Reading a nanobody interface with an SCP2 domain

The site on this alphaproteobacterial SCP2 domain-containing protein posed a mixed chemical problem. Largely nonpolar helical residues lay beside a strand and loops bearing both positive and negative charges, so a binder had to cover a greasy surface without stranding polar groups away from water.

Target sequence: MTLQELADRITTNLQNKDVAEGLIDLHLTDMGHVHVDLTKKTAKAADAGLQGPNSYVEISSDNLKKIRDGQLHPAMALMTRKIKVRGDLELVGQVAKLMKS

Starting nanobody: EVQLVESGGGLVQPGGSLRLSCTTSTSLKYFIQLGWYRQAPGKQRELVASIILFGGPNYADSMKGRFTISRDNARNTVFLEMNNLTTEDTAVYYCNARRDTDDSPSEDYWGQGTQVTVSS

Structure prediction before any mutation:
């Protein structure tokens, strides 16, 4: 899955959803960034991090795949520092729910 | 700087109940973990209850079913409801909050503690 394909999936999953407003910088450490705009319900792949995001998430593509496949629980990933999160964590939870579907 | 202030401690008879409160100087939504610890005289500090991002509430085995952790984001407050208290629950109870940072390890914040005494 390319970074833009992930961004397109997030954009699709945001449609018809009641979500809080805000900006999320999703940093895949081995691939780049996805700039998620919950206000506009769009996501775009980018080479650089978002300036002034409300939330920042950092994870490798391999660990993200393990979470999606059920091989790594998100709470365990957090406790073992395989995922790093900062800022408004309510927004992070909303994106995590979208990535499951 | 994040400040945590506990309240609600005091003297209670065995079988009684107390609700502890912990008010933070900043929004709770910035913390990856919120919890309560306790320390009895001559003992090490031990986990009582916690809420972790992506996980549900977690309790030490001896507190399970008697204690409930909860949060009120609007009031920046974490609660510990304690029921069926025994003398073994006598301790100083500490509120804890953890925030992830760029630097390792994560930042831990602690309150000054509130005394709970269970005595007839």
């Amino acid at each position: 899955m390319t970074l833009q394909e992930l961004a397109d999936r997030i954009t699709t999953n945001l449609q018809n959803k009641d979500v809080a407003e805000g900006l999320i910088d999703l940093h895949l450490t081995d691939m780049g960034h996805v700039h998620v705009d919950l206000t506009k319900k769009t996501a775009k792949a980018a080479d650089a991090g978002l300036q002034g995001p409300n939330s920042y998430v950092e994870i490798s593509s391999d660990n993200l795949k393990k979470i999606r496949d059920g091989q790594l629980h998100p709470a365990m990933a957090l406790m073992t520092r395989k995922i790093k999160v900062r800022g408004d964590l309510e927004l992070v939870g909303q994106v995590a729910k979208l990535m499951k579907s | 700087e994040v400040q945590l202030v506990e309240s609600g401690g005091g003297l209670v008879q065995p079988g009684g109940s107390l609700r502890l409160s912990c008010t933070t100087s900043t929004s709770l939504k910035y913390f990856i973990q919120l919890g309560w610890y306790r320390q009895a005289p001559g003992k090490q500090r031990e986990l009582v209850a916690s809420i972790i991002l992506f996980g549900g509430p977690n309790y030490a085995d001896s507190m399970k079913g008697r204690f409930t952790i909860s949060r009120d984001n609007a009031r920046n407050t974490v609660f510990l409801e304690m029921n069926n208290l025994t003398t073994e629950d006598t301790a100083v109870y500490y509120c804890n909050a953890r925030r992830d940072t760029d630097d390792s390890p994560s930042e831990d914040y602690w309150g000054q503690g509130t005394q709970v005494t269970v005595s007839s």

All structures and binding outcomes here were computed, with no experimental measurement behind them. Numbering is sequential along each chain and follows no antibody scheme.

Initially, the binder's K29 in CDR1 formed a salt bridge with target D88 and a backbone hydrogen bond with target L89, while Y30 lay against target G87 and D88. Binder I32 and the CDR2 residues I52, L53 and F54 covered the helices. In CDR3, D100 and D102 paired with target R81 and R86, respectively. A script made each mutant from the best design so far, the incumbent.

K29Y+Y30N+D103E ranked far lower than the starting design. The mutant could not be placed reliably on the target, leaving its contacts unknown. Removing the lysine that paired with target D88 and the neighbouring tyrosine may have loosened CDR1, although no change was isolated.

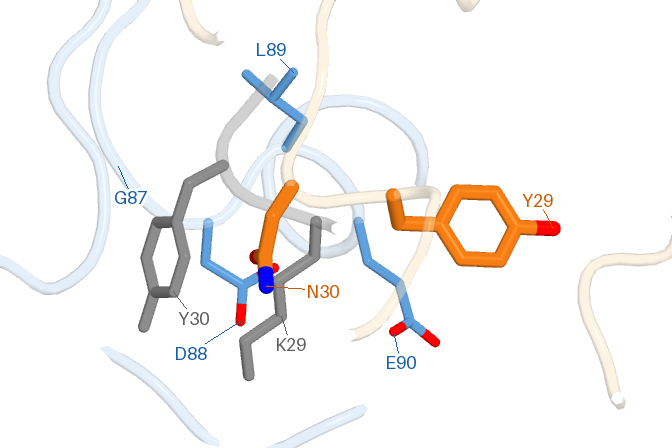
K29Y+Y30N near target G87, D88, L89 and E90, with old side chains gray, new ones orange and target residues blue. In every panel, a dashed line is a polar contact in that particular model; the description keeps to bonds found in a majority of the models.

I52T+D100E+D102I was predicted to bind more weakly. The binder's smaller, more polar T52 lost the packing against target M79. E100 kept the salt bridge to target R81 but not the hydrogen bond to the V85 backbone, and I102 traded the pairing with target R86 for packing against Y56 and K84. The new contacts apparently did not repay the losses.

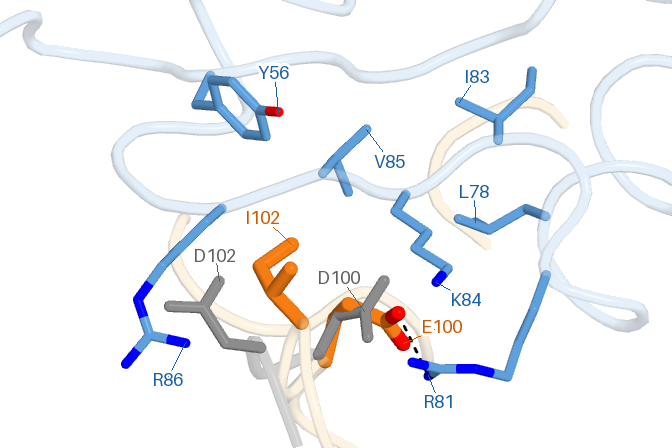
D100E+D102I beside target Y56, R81, K84, V85 and R86.

F54I+S104E was predicted to be severely damaging. No dependable complex emerged. Binder F54 had rested against target P74, A75 and V92, whereas S104 only grazed target R81, making the missing ring the likelier cause.

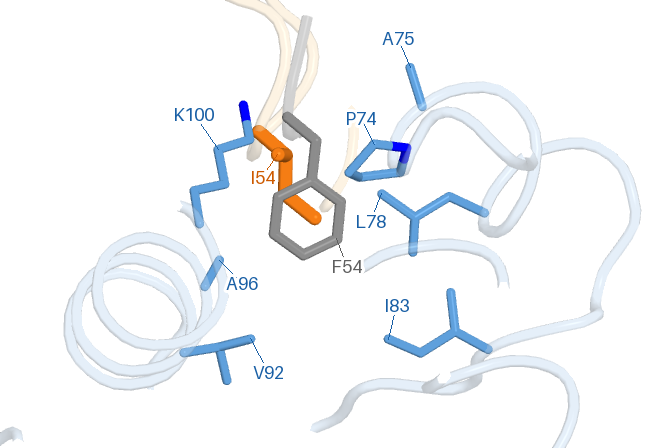
F54I among target P74, A75, I83, V92 and A96.

S106L ranked higher and became the incumbent. The binder's serine had hydrogen-bonded to target R81, and leucine packed against that residue instead. Arginine carries a hydrocarbon stretch beneath its charged tip, which plausibly suited a nonpolar neighbour. Elsewhere, binder I52 gained target A75, D100 settled against target V85, and F54 exchanged target A75 for A96.

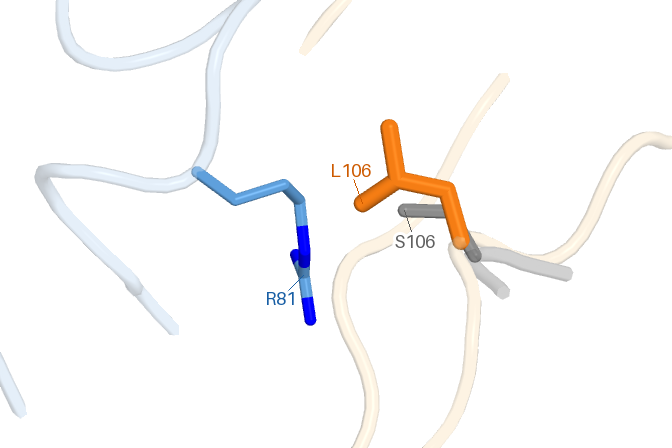
S106L next to target R81.

I32V+D102G was predicted to bind more tightly, and both changes were carried forward. Binder V32 reached target L78 and L89 just as isoleucine had, while G102 gave up the salt bridge to target R86. Binder L53 gained target V85, and F54 regained target A75. Smaller side chains may have let the loops seat better; whichever change mattered, that salt bridge was dispensable here.

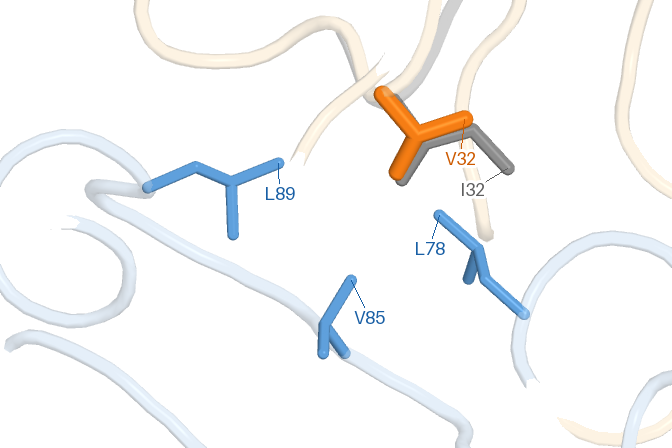
I32V with target L78, V85 and L89.

With I52F+D100Y+L106D, the mutant ranked far lower. Its position on the target was unresolved. The changes removed the binder's acidic partner for target R81 at position 100, replaced the leucine lying against that arginine and added bulky rings, any of which could have disturbed the fit.

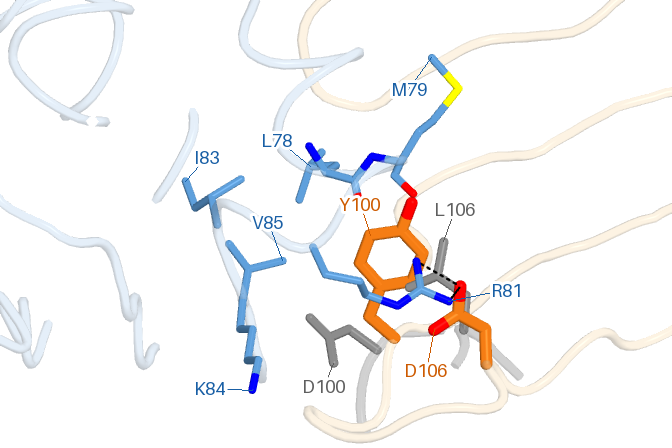
D100Y+L106D near target L78, M79, R81 and V85.

S104T was predicted to be tolerated, ranking about level, and was not kept. Threonine packed against target R81, which serine had only brushed. Its extra methyl group thus seemed to add contact without a discernible benefit.

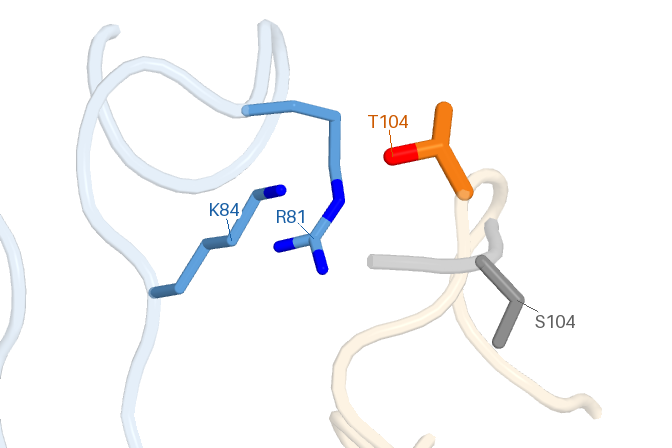
S104T beside target R81 and K84.

Much weaker binding was predicted for F54G+D100V. The binder's phenylalanine had by now spanned target P74, A75, I83, V92 and A96, a surface glycine had no side chain to cover. V100 touched target L78 but lost the R81 salt bridge and the V85 backbone hydrogen bond. Binder V32 and I52 also changed partners, suggesting that the interface had slipped.

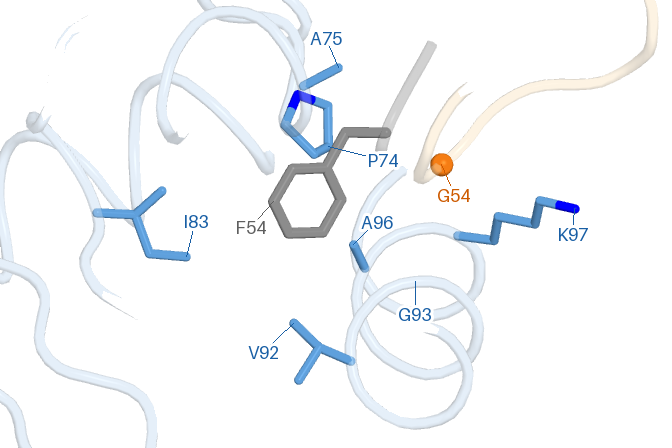
F54G amid target P74, A75, I83, V92 and A96.

F54L+D100Q+D103G ranked lower than the incumbent. Of the ring's target partners, L54 retained only P74. Binder Q100 lost the salt bridge but hydrogen-bonded to the target backbone at L78, I83 and V85, which may have cushioned the loss. Binder position 103 remained peripheral.

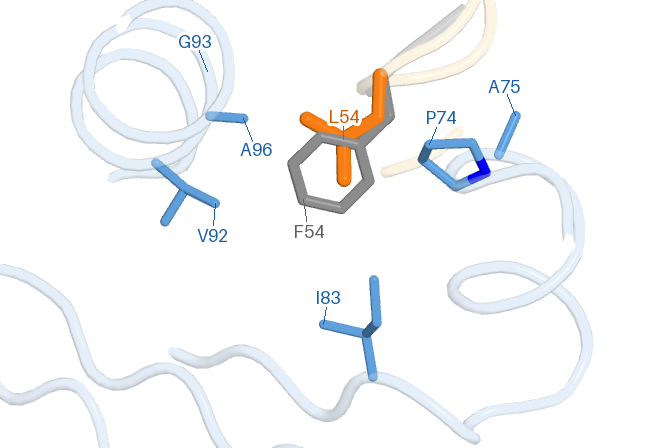
F54L with target P74, A75, I83 and V92.

R98K+S104T left the ranking essentially unchanged, and the incumbent stayed. Binder R98 had scarcely reached target M79, and lysine found no lasting partner. T104 again lay against target R81, and the G102 backbone gained a hydrogen bond to target K84, without evident reward.

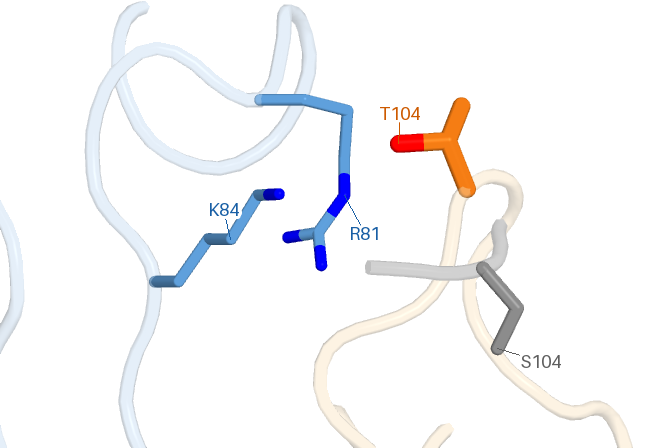
S104T alongside target R81 and K84.

Q33R+I52T+D103S was predicted to bind far more weakly. Binder I52 had covered target A75, L78 and M79, whereas threonine merely skimmed A75. R33 lost glutamine's faint contact with target M79, and S103 gained a backbone hydrogen bond to target R81. Both mutants carrying I52T had now fallen, consistent with a preference for a nonpolar side chain there.

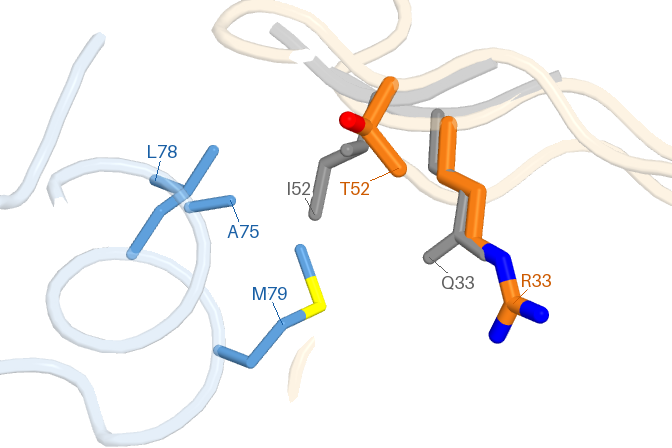
I52T+Q33R near target A75, L78 and M79.

On its own, D103H ranked about the same and was set aside. The binder's aspartate had hardly touched target K84, while histidine made a backbone hydrogen bond to target R81. Serine had done likewise, so the bond probably did not depend on histidine's ring.

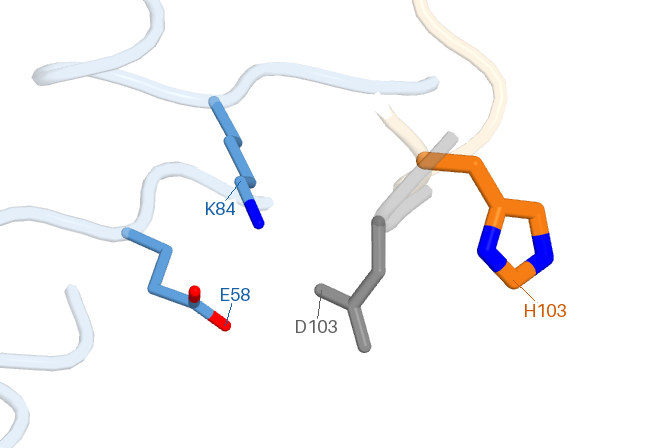
D103H with target E58 and K84.

I52Y+L53G+F54M was predicted to be highly damaging. Binder Y52 held only target A75, and G53 surrendered leucine's packing against target L78, V85 and L89. M54 reached target V85, L89 and V92 but left P74 and A75. Thinner coverage of the nonpolar surface was the probable cost.

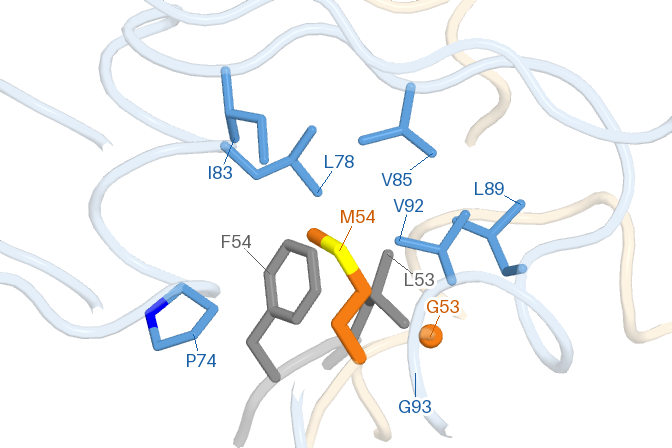
F54M+L53G among target P74, L78, V85, L89 and V92.

K29H+F54Y+D103Y ranked much lower. No trustworthy arrangement of the complex was obtained. Histidine, mostly uncharged at neutral pH, would be a poor substitute for lysine opposite target D88, and Y54 might have pushed a hydroxyl into nonpolar surroundings, but both explanations remained conjecture.

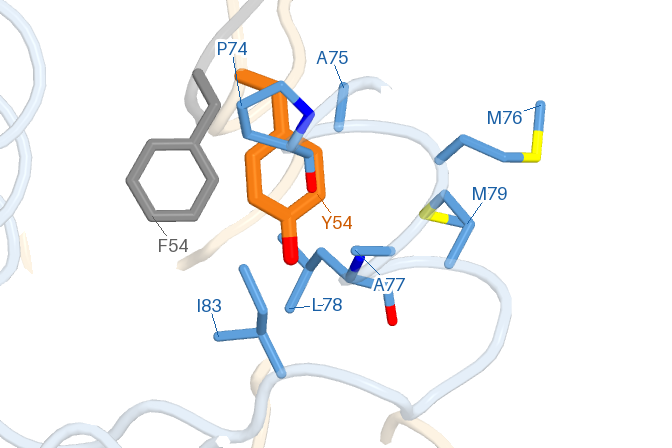
F54Y laid onto the earlier design's pose, near target P74, A75, L78 and I83.

For L53F, predicted binding was about unchanged, and leucine was retained. The new ring kept target L89 and exchanged L78 and V85 for V92 and G93. Binder F54 moved the opposite way, taking up target L78 and V85 while leaving V92 and A96. The neighbours appeared to compensate for each other.

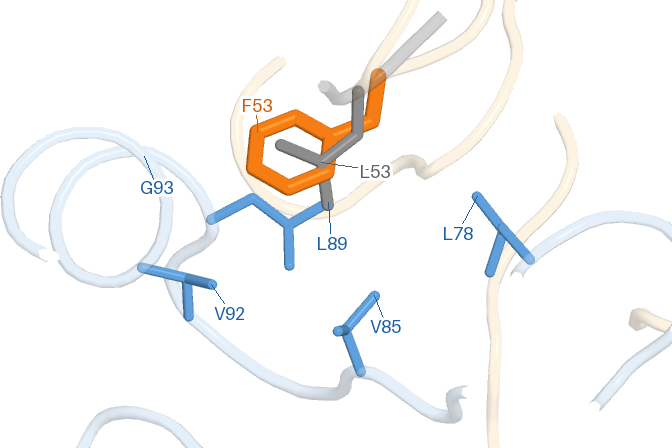
L53F beside target L78, V85, L89, V92 and G93.

F31L+D103H+S104T was predicted to be advantageous and became the incumbent. Binder H103 made a backbone hydrogen bond to target R81, T104 packed against the same arginine, and the G102 backbone bonded to target K84. L31, like the phenylalanine before it, only grazed target L89. Because D103H and S104T had each been neutral alone, the gain could have come from their combination or from F31L; the contacts did not settle which.

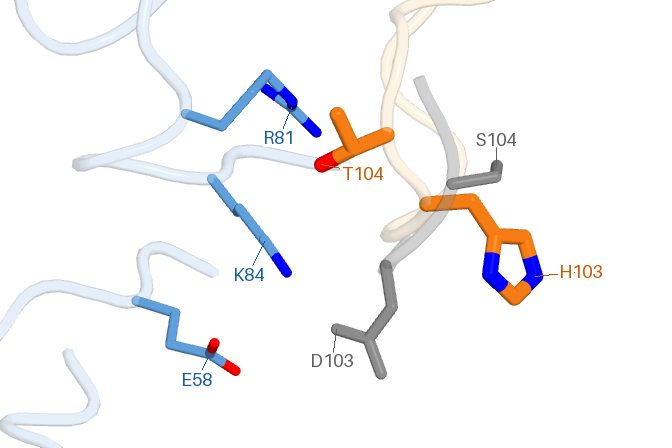
D103H+S104T near target E58, R81 and K84.

F54L+D100E+G102I ranked far lower than this new incumbent. Binder L54 kept only target P74 and A75, and E100 abandoned target R81 and V85 to lie against R86. Binder I102 and T101 gained contacts around the target strand, but V32 and I52 both lost target L78. Added strand contact evidently could not replace the original anchors.

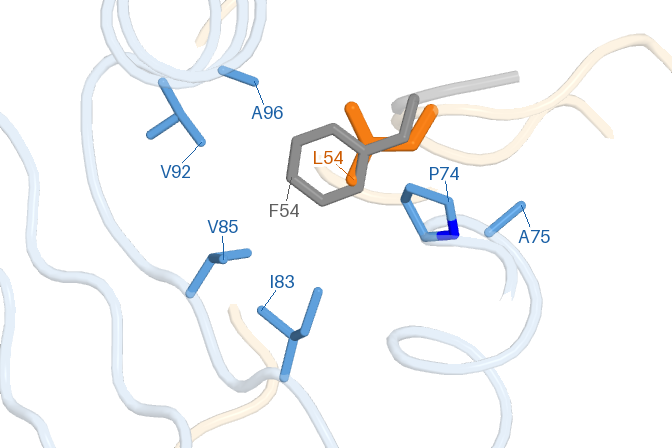
F54L amid target P74, A75, I83, V92 and A96.

F54V+L106I was predicted to bind much more weakly. The binder's short valine made only glancing contact where the ring had packed, and I106 lay against target L78 and M79 instead of R81. Binder I52 and L53 both lost target L78. Both changes preserved nonpolar character, suggesting that size and shape mattered too.

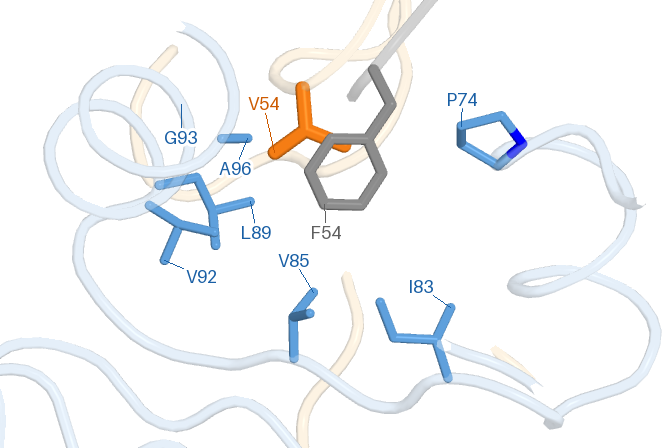
F54V with target P74, L89, V92 and G93.

L31P+V32L+F54K ranked far lower. It yielded no reliable binding geometry. Lysine would have brought a charge to the target's nonpolar patch, and proline might have distorted CDR1, though their effects could not be separated.

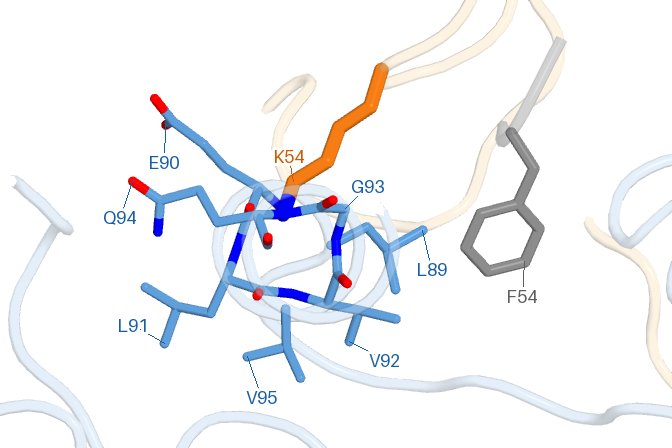
F54K laid onto the earlier design's pose, near target L89, E90, V92 and G93.

The best design overall carried F31L+I32V+D102G+D103H+S104T+L106 in place of the starting residues, the last through S106L. It ranked far higher than the starting nanobody, and its interface was predicted with confidence.

Final nanobody: EVQLVESGGGLVQPGGSLRLSCTTSTSLKYLVQLGWYRQAPGKQRELVASIILFGGPNYADSMKGRFTISRDNARNTVFLEMNNLTTEDTAVYYCNARRDTGHTPLEDYWGQGTQVTVSS

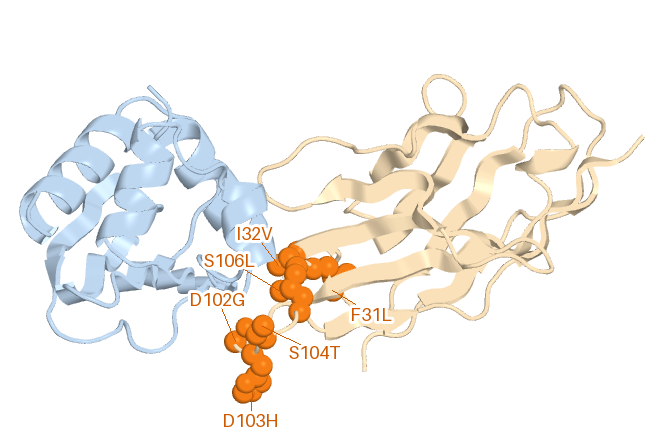
The whole final complex, with the target pale blue, the binder pale orange and side chains that differ from the start as orange spheres.

Taken together, the predictions favored a nonpolar CDR2 over the target helices: isoleucine at binder position 52, leucine or phenylalanine at 53 and phenylalanine at 54, supported by a compact V32. Every mutant that replaced F54 ranked lower, although each carried other changes too.

Around that core, they favored keeping binder K29 and Y30 against the target's D88 loop, and binder D100 paired with target R81 and the V85 backbone, again on evidence from combined changes. Leucine at binder position 106, lying against target R81, was the only gain traced to a single change. Glycine at 102, histidine at 103 and threonine at 104 suited the rest of CDR3 in combination. The predictions disfavored mutants that shrank the CDR2 side chains, made them polar or replaced D100, even when new contacts appeared elsewhere.